Student: The target is a bacterial transcriptional regulator of the HxlR family.

Target sequence: MVNDTALPDPSFVFRSDCPSRAILDQIADKWSIMVLAVLLREPHRFNAIKRRLEGVTQRVLTHTLRKLERNGMITRTVIDGRVLGVEYALTPLGRSLHEPLGALLTWTTQRMSEIQQHQQSFDARFST

Starting minibinder: RFRDLIENFDDTFDVFLILYEETGDVREAFRRLLRRARGVDIDDVEGVRYFYRKIYKKYLKYQ

Predicted complex (target, then binder):
């Protein structure tokens, strides 16, 4: 049964000062979600995260990591030595996203073909 | 050794950026980066100069 107490009522507005919107603005973008998903399994160094996020630039990944750290989702450890780096790991707060994040990622995998069919149908309307 | 830092340059540059954010100065951030790197020969003037130029080139592109 869907939890109706979690759904907005018909008059609900996502105002710019709404707490839920503020959180979504900070952590619900694709790069943030992908970084969090990668770190659910184990801590990663910067270059390992970058390799798993095909197409991400250094600038975008750095911005994403700073934002997640600012919001308490991840923590960093600077590693000194012959090989320098920073290892990133989920905080307990970041780890609490395990269930909702896993559900979202599972949904995308299960509905990929259906979504692609809709995209193709939409795009065919503009091929004339 | 500079080789290890260059072969892992994405990680190395991430550390540099953190130091730059703390200092606001490219040269100071680079000096602190060298202090964190063990096994580099700071008396190798050509090696240090090459590494600095590599950092600086990426920094300019990053801005």
């Amino acid at each position: 049964m869907v939890n109706d107490t979690a759904l907005p009522d018909p008059s609900f507005v996502f105002r710019s000062d709404c707490p839920s919107r503020a959180i979504l603005d900070q952590i619900a973008d694709k790069w943030s979600i992908m970084v969090l998903a990668v770190l659910l399994r184990e801590p990663h160094r910067f270059n390992a995260i970058k390799r798993r996020l095909e197409g991400v630039t250094q600038r975008v990944l750095t911005h994403t990591l700073r934002k997640l750290e600012r919001n308490g989702m991840i923590t960093r450890t600077v590693i000194d030595g012959r090989v320098l780096g920073v290892e990133y790991a989920l905080t307990p707060l970041g780890r609490s996203l395990h269930e909702p994040l896993g559900a979202l990622l599972t949904w995308t995998t299960q509905r990929m073909s259906e979504i692609q069919q809709h995209q193709q149908s939409f795009d065919a309307r503009f091929s004339t | 050794r500079f080789r290890d830092l260059i072969e892992n340059f994405d990680d190395t540059f991430d550390v540099f950026l953190i130091l730059y954010e703390e200092t606001g100065d490219v040269r100071e951030a680079f000096r602190r980066l060298l202090r964190r790197a063990r096994g580099v020969d700071i008396d190798d003037v050509e090696g240090v100069r090459y590494f600095y130029r590599k950092i600086y080139k990426k920094y300019l592109k990053y801005q």

Tutor: Every structure and binding outcome here is predicted from modeled complexes, not measured.

Student: What do the binder replacements Val15Pro and Arg38Leu do?

Tutor: Predicted binding is far weaker than for the starting design, our reference. Val15 rested against target Leu84 and Gly85, and Arg38 made a backbone hydrogen bond with target Gly81. The candidate cannot be placed reliably, perhaps because proline distorts the binder's second helix.

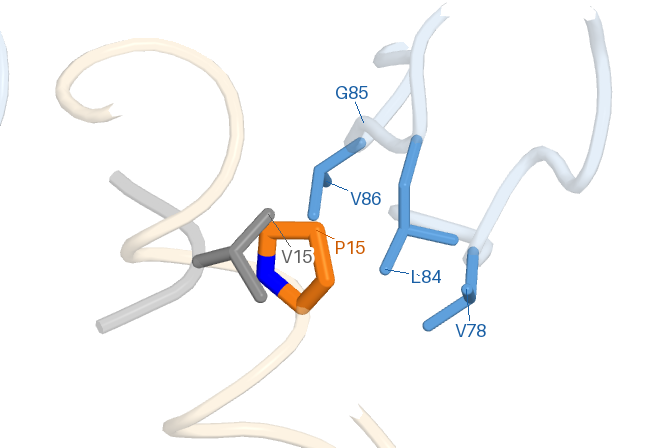
Val15Pro near target Val78, Leu84, Gly85 and Val86, with the old side chain gray, the new one orange and target residues blue. These views use one predicted model apiece and draw its polar contacts as dashes; some don't hold up in repeat predictions, and the text doesn't count them.

Student: What about Leu5Phe, Val15Asp and Arg38Met?

Tutor: This candidate scores far below the reference, with no dependable binding position. Leu5 and Val15 both touched target Leu84. Burying aspartate's charge against that nonpolar patch is a plausible cost, though the other replacements may contribute.

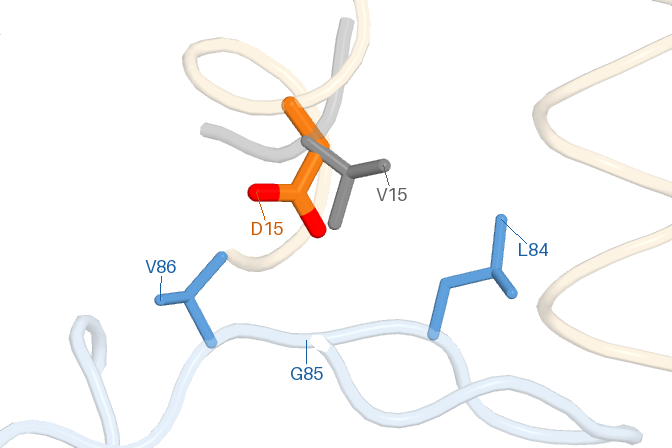
Val15Asp, laid onto the earlier pose, beside target Leu84, Gly85 and Val86.

Student: And Ile18Thr, Tyr20Lys and Tyr62Phe?

Tutor: Predicted binding is stronger, and this becomes the reference. Ile18 lay against target Arg76 and Val86; Thr18 hydrogen-bonds to Arg76 and touches target Val78, suggesting that its hydroxyl and methyl suit this mixed surface. Phe62 keeps the contacts with target Arg59 and adds target Thr62. Position 20 makes no lasting contact either way. No replacement can be credited alone.

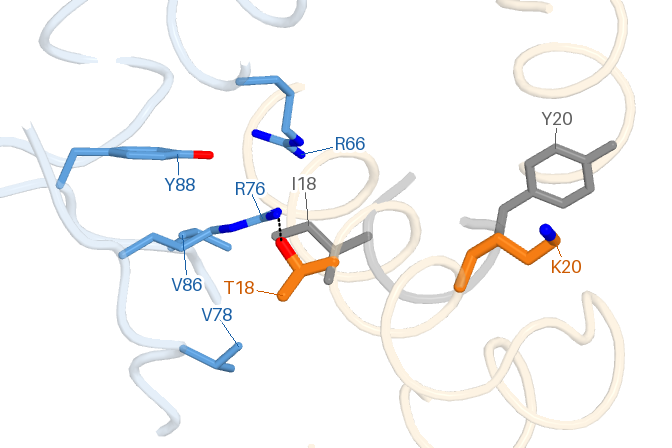
Ile18Thr and Tyr20Lys, with target Arg66, Arg76, Val78, Val86 and Tyr88.

Student: How does Val15Pro fare with Phe62Leu?

Tutor: It heavily underperforms in silico. In the reference, Val15 nestles among target Val78, Leu84, Gly85 and Val86, while Phe62 meets target Arg59 and Thr62. Again, no trustworthy complex emerges with proline, which lacks the backbone hydrogen that helps hold a helix together.

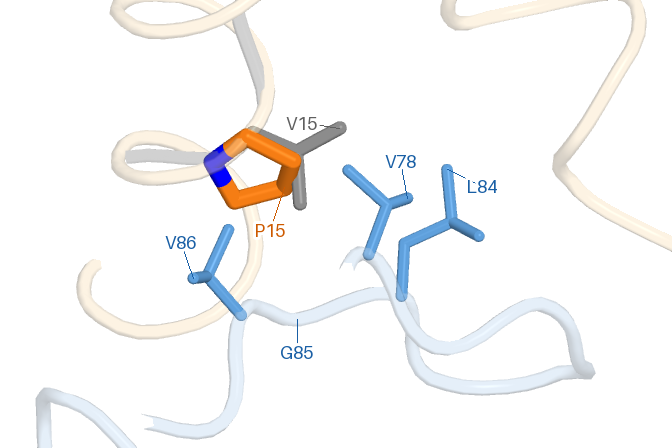
Val15Pro beside target Val78, Leu84, Gly85 and Val86.

Student: What happens with Asp14Thr, Leu17Val and Glu21Leu?

Tutor: The candidate is predicted to bind far more weakly. Asp14 formed a salt bridge with target Arg66 and a hydrogen bond with target Tyr88, Glu21 paired with target Arg66 and Arg76, and Leu17 only grazed the surface. The new contacts are uncertain, but removing both acids probably leaves those arginines without partners.

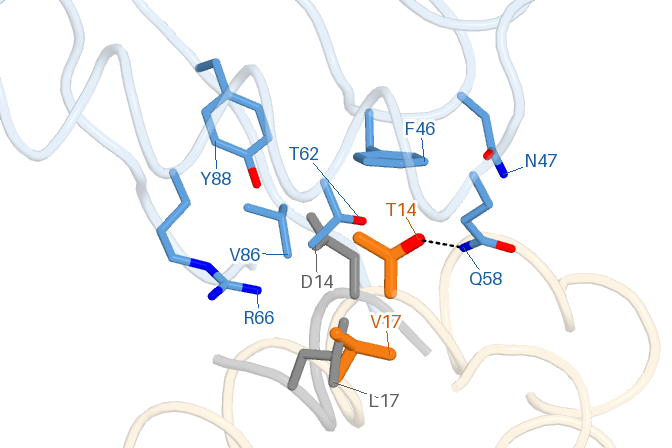
Asp14Thr and Leu17Val, with target residues including Phe46, Thr62, Arg66 and Tyr88.

Student: And Leu17Met with Glu21Gly?

Tutor: That scores far below the reference. Met17 gains a backbone hydrogen bond with target Arg66, but Gly21 loses the glutamate's salt bridges, and Asp14 loses its own. Lost charge pairing is a likely cause, and glycine may also loosen the helix.

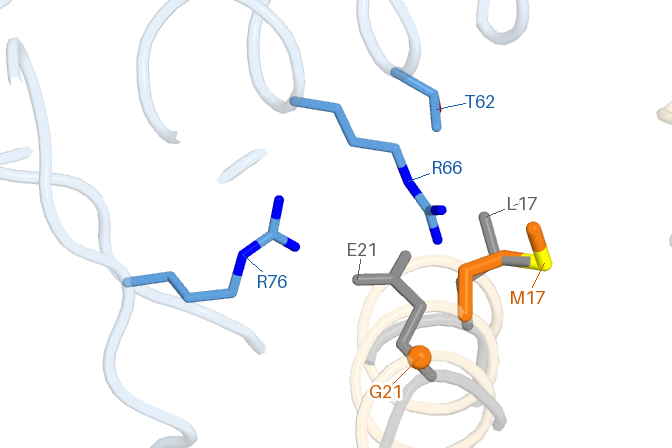
Glu21Gly and Leu17Met near target Thr62, Arg66 and Arg76.

Student: What about Asp11Leu, Arg38Lys and Lys61Tyr?

Tutor: Predicted binding is much weaker, and the binder's placement is unresolved. Asp11 hydrogen-bonded to the backbone of target Asn47, which leucine's side chain cannot do. Arg38 only brushed target Asp80, while Lys61 had a backbone hydrogen bond with target Arg59, so the loss may have several sources.

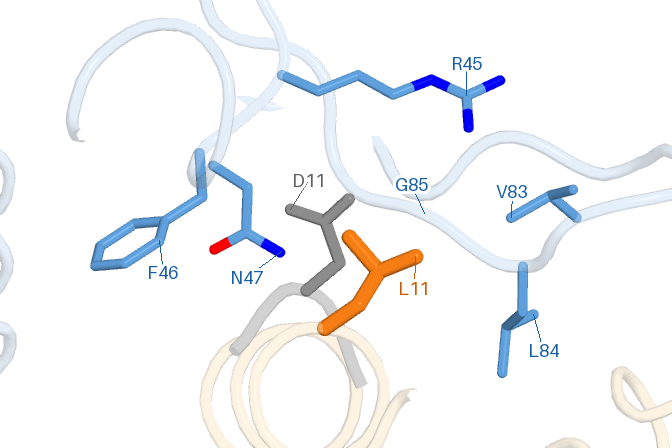
Asp11Leu, with target residues including Arg45, Asn47 and Gly85.

Student: How do Arg38Glu and Phe51Leu fare?

Tutor: They outperform the reference in silico, and both are carried forward. Where Arg38 skimmed target Asp80, Glu38 settles against target Gly81 with a hydrogen bond between backbones. Elsewhere, binder Asp11 regains a hydrogen bond to target Asn47, and binder Leu33 meets target Leu84 again. The binder's loop may sit better, although position 51, which has no steady target contact, could help indirectly.

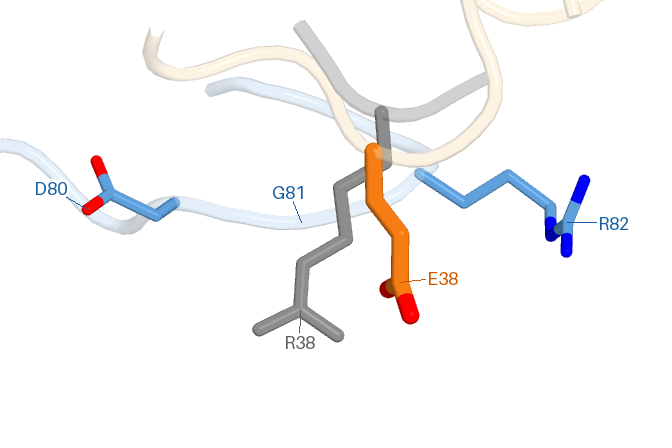
Arg38Glu beside target Asp80, Gly81 and Arg82.

Student: And Phe9Leu, Val26Ile and Arg53Ser?

Tutor: Predicted binding is about the same, so the reference stays. None of these helical positions engages the target steadily before or after, which probably explains the tolerance.

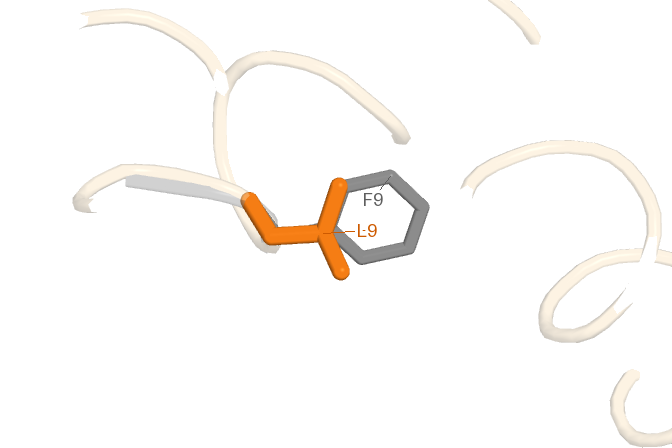
Phe9Leu, with no target residue close enough to draw.

Student: What do Asp14Asn, Val15Thr and Phe62Leu do?

Tutor: They make predicted binding far weaker. Asn14 keeps the hydrogen bond to target Tyr88 but loses the salt bridge to target Arg66. Thr15 bonds to the backbone of target Gly85 yet gives up target Val78 and Val86, and Leu62 no longer reaches target Thr62. Similar shapes at 14 and 15 may not make up for lost charge and nonpolar surface.

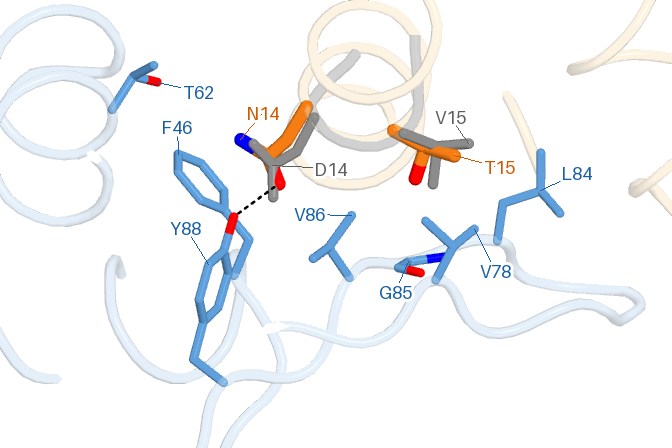
Asp14Asn and Val15Thr, with target residues including Phe46, Gly85, Val86 and Tyr88.

Student: What about Asp11Lys, Asp14Glu and Phe62Gln?

Tutor: This candidate greatly underperforms in silico and has no reliable bound arrangement. Asp11 paired with target Arg45, which lysine would likely repel. Glu14 keeps its charge but may be too long, and Gln62 removes the ring that lay against target Arg59. Their effects cannot be separated.

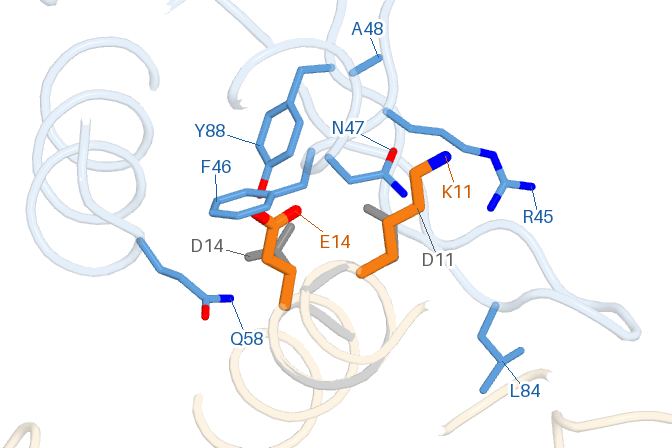
Asp14Glu and Asp11Lys, laid onto the earlier pose, with target residues including Arg45, Asn47 and Tyr88.

Student: And Arg1Gly, Asp43Asn and Arg53Ser?

Tutor: The candidate scores level with the reference and is not kept. Gly1 loses only a glancing contact with target Arg82, and positions 43 and 53 stay out of the interface.

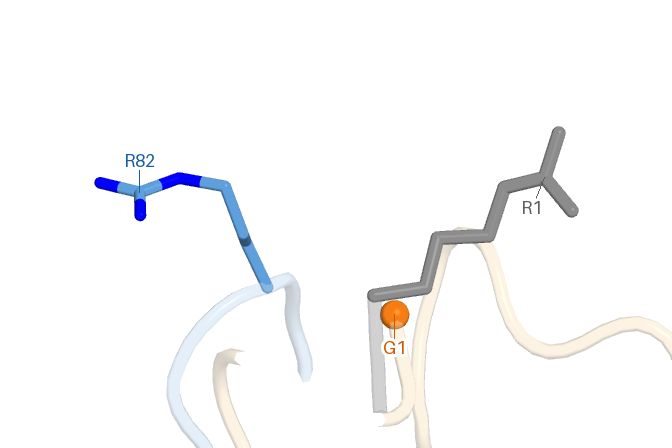
Arg1Gly near target Arg82.

Student: How about Asp14Met, Glu21Lys and Ala37Tyr?

Tutor: It is predicted to bind much more weakly. Met14 still touches target Phe46 and Val86 but loses the polar links to target Arg66 and Tyr88. Lys21 makes no lasting contact, plausibly repelled by the arginines that glutamate paired with. Tyr37 keeps target Leu84 and adds target Arg82 without rescuing the combination.

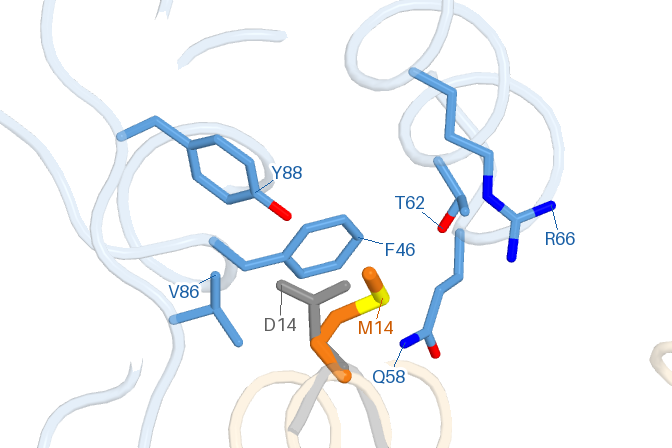
Asp14Met, with target residues including Phe46, Arg66, Val86 and Tyr88.

Student: What comes of Arg1Gly, Ile42Leu and Asp43Ser?

Tutor: Predicted binding is essentially unchanged, and the reference stands. The faint contact with target Arg82 again seems dispensable, and binder loop positions 42 and 43 have no steady target partner in either design.

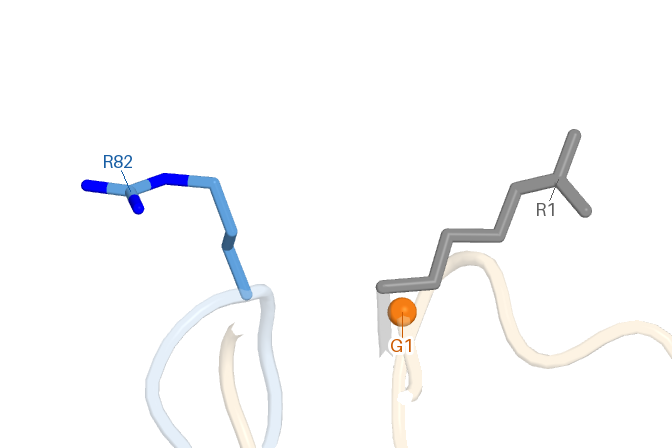
Arg1Gly beside target Arg82.

Student: And Arg1Ser, Lys20Leu and Glu38Lys?

Tutor: They perform comparably in silico and are not carried forward. Ser1 and Leu20 do not engage the target. Lys38 keeps the backbone hydrogen bond to target Gly81 despite the reversed charge, which suggests that negative charge was not the source of the earlier gain with Glu38.

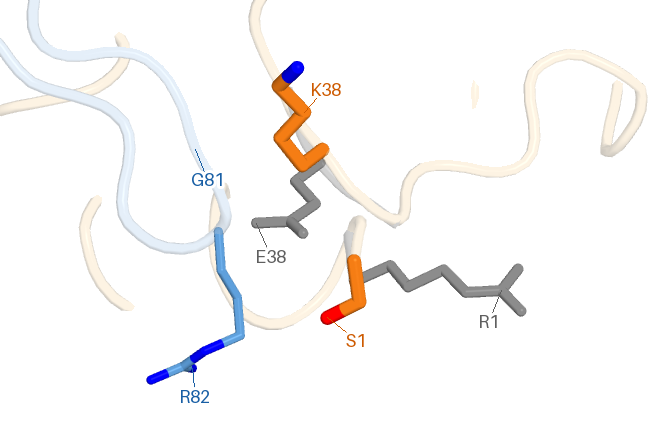
Glu38Lys and Arg1Ser near target Gly81 and Arg82.

Student: What about Glu38Lys with Phe9Leu and Arg53Ser?

Tutor: It scores about even, leaving the reference in place. Lys38 again holds target Gly81, and the other two positions make no steady contact. Binder Asp11 loses its salt bridge to target Arg45 and a hydrogen bond to target Asn47, so not all its links appear essential.

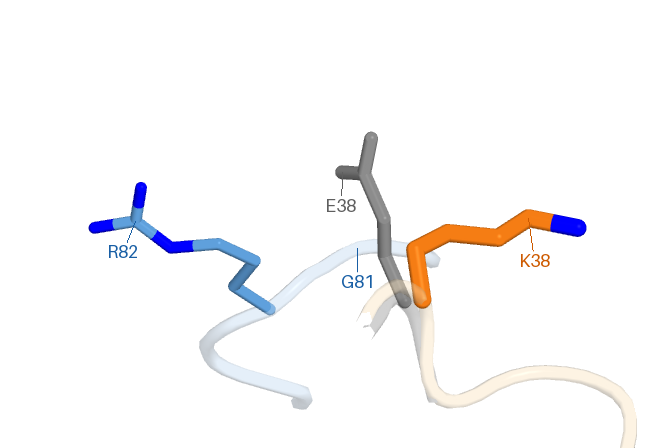
Glu38Lys beside target Gly81 and Arg82.

Student: How do Asp10Tyr, Val15Met and Ala37Met fare?

Tutor: Predicted binding is far weaker. Tyr10 spreads onto target Asn47 but forfeits the salt bridge with target Lys50. Met15 loses target Val86, while Met37 stays against target Leu84. Binder Leu5 and Asn8 also lose contact with the target's loop, so added bulk may disturb the fit.

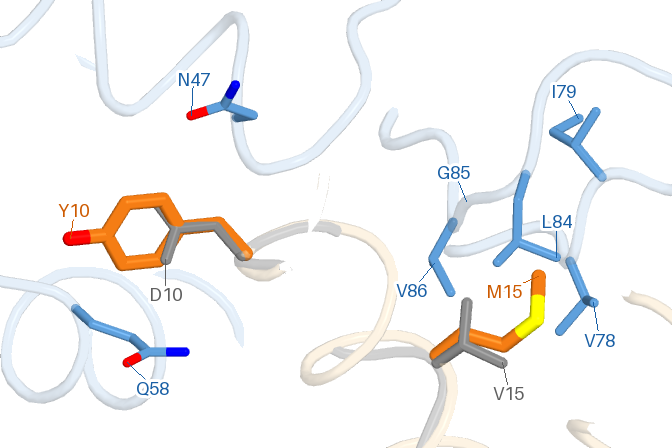
Asp10Tyr and Val15Met, with target residues including Asn47, Gln58, Leu84 and Val86.

Student: And Val15Ala, Glu21Met and Phe62Tyr?

Tutor: This candidate scores far below the reference. Ala15 no longer reaches target Val78 or Val86. Met21 touches target Arg66 and Arg76 but cannot form salt bridges, and Tyr62 lacks the backbone hydrogen bond to target Arg59. An underfilled patch and lost charge pairing may both contribute.

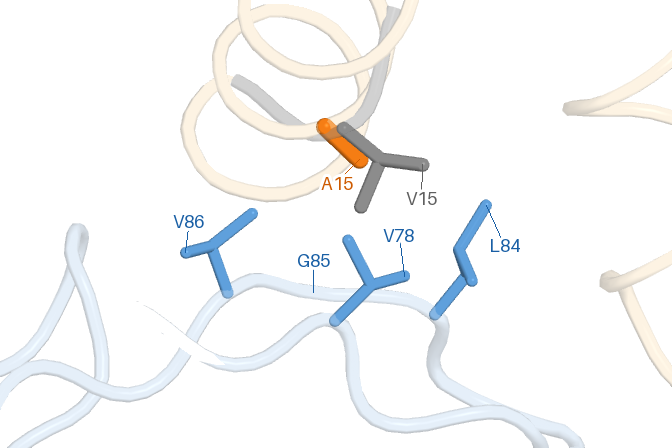
Val15Ala beside target Val78, Leu84, Gly85 and Val86.

Student: Which design is best overall?

Tutor: The one carrying Ile18Thr, Tyr20Lys, Arg38Glu, Phe51Leu and Tyr62Phe. It is predicted to bind far more tightly than the starting design, with a confidently modeled interface.

Final sequence: RFRDLIENFDDTFDVFLTLKEETGDVREAFRRLLRRAEGVDIDDVEGVRYLYRKIYKKYLKFQ

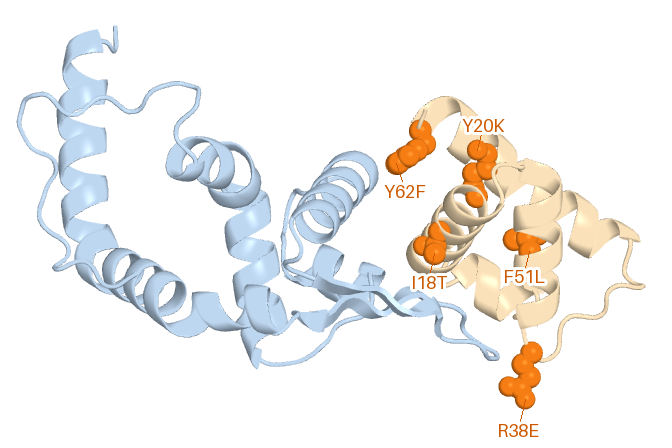
The final complex, with the target pale blue, the binder pale orange and side chains that differ from the start as orange spheres.

Student: What does this target want from a binder?

Tutor: The predictions favor an acidic helix with a compact nonpolar center. Binder Asp10 pairs with target Lys50, Asp11 with target Arg45 and Asn47, Asp14 with target Arg66 and Tyr88, and Glu21 with target Arg66 and Arg76. Among them, Val15 fits the target patch of Val78, Leu84, Gly85 and Val86, and Thr18 offers target Arg76 a small polar partner.

Around that helix, they favor the binder's Phe62 ring against target Arg59 and Thr62, and a loop backbone that reaches target Gly81, with either glutamate or lysine at binder position 38. Binder positions 1, 9, 20, 26, 42, 43 and 53 tolerate the replacements tried.

Because replacements come in groups, these preferences are inferences. Still, the predictions argue against neutralizing or reversing the helix's interface acids, and against making position 15 a proline, or anything charged, polar, smaller or bulkier than valine.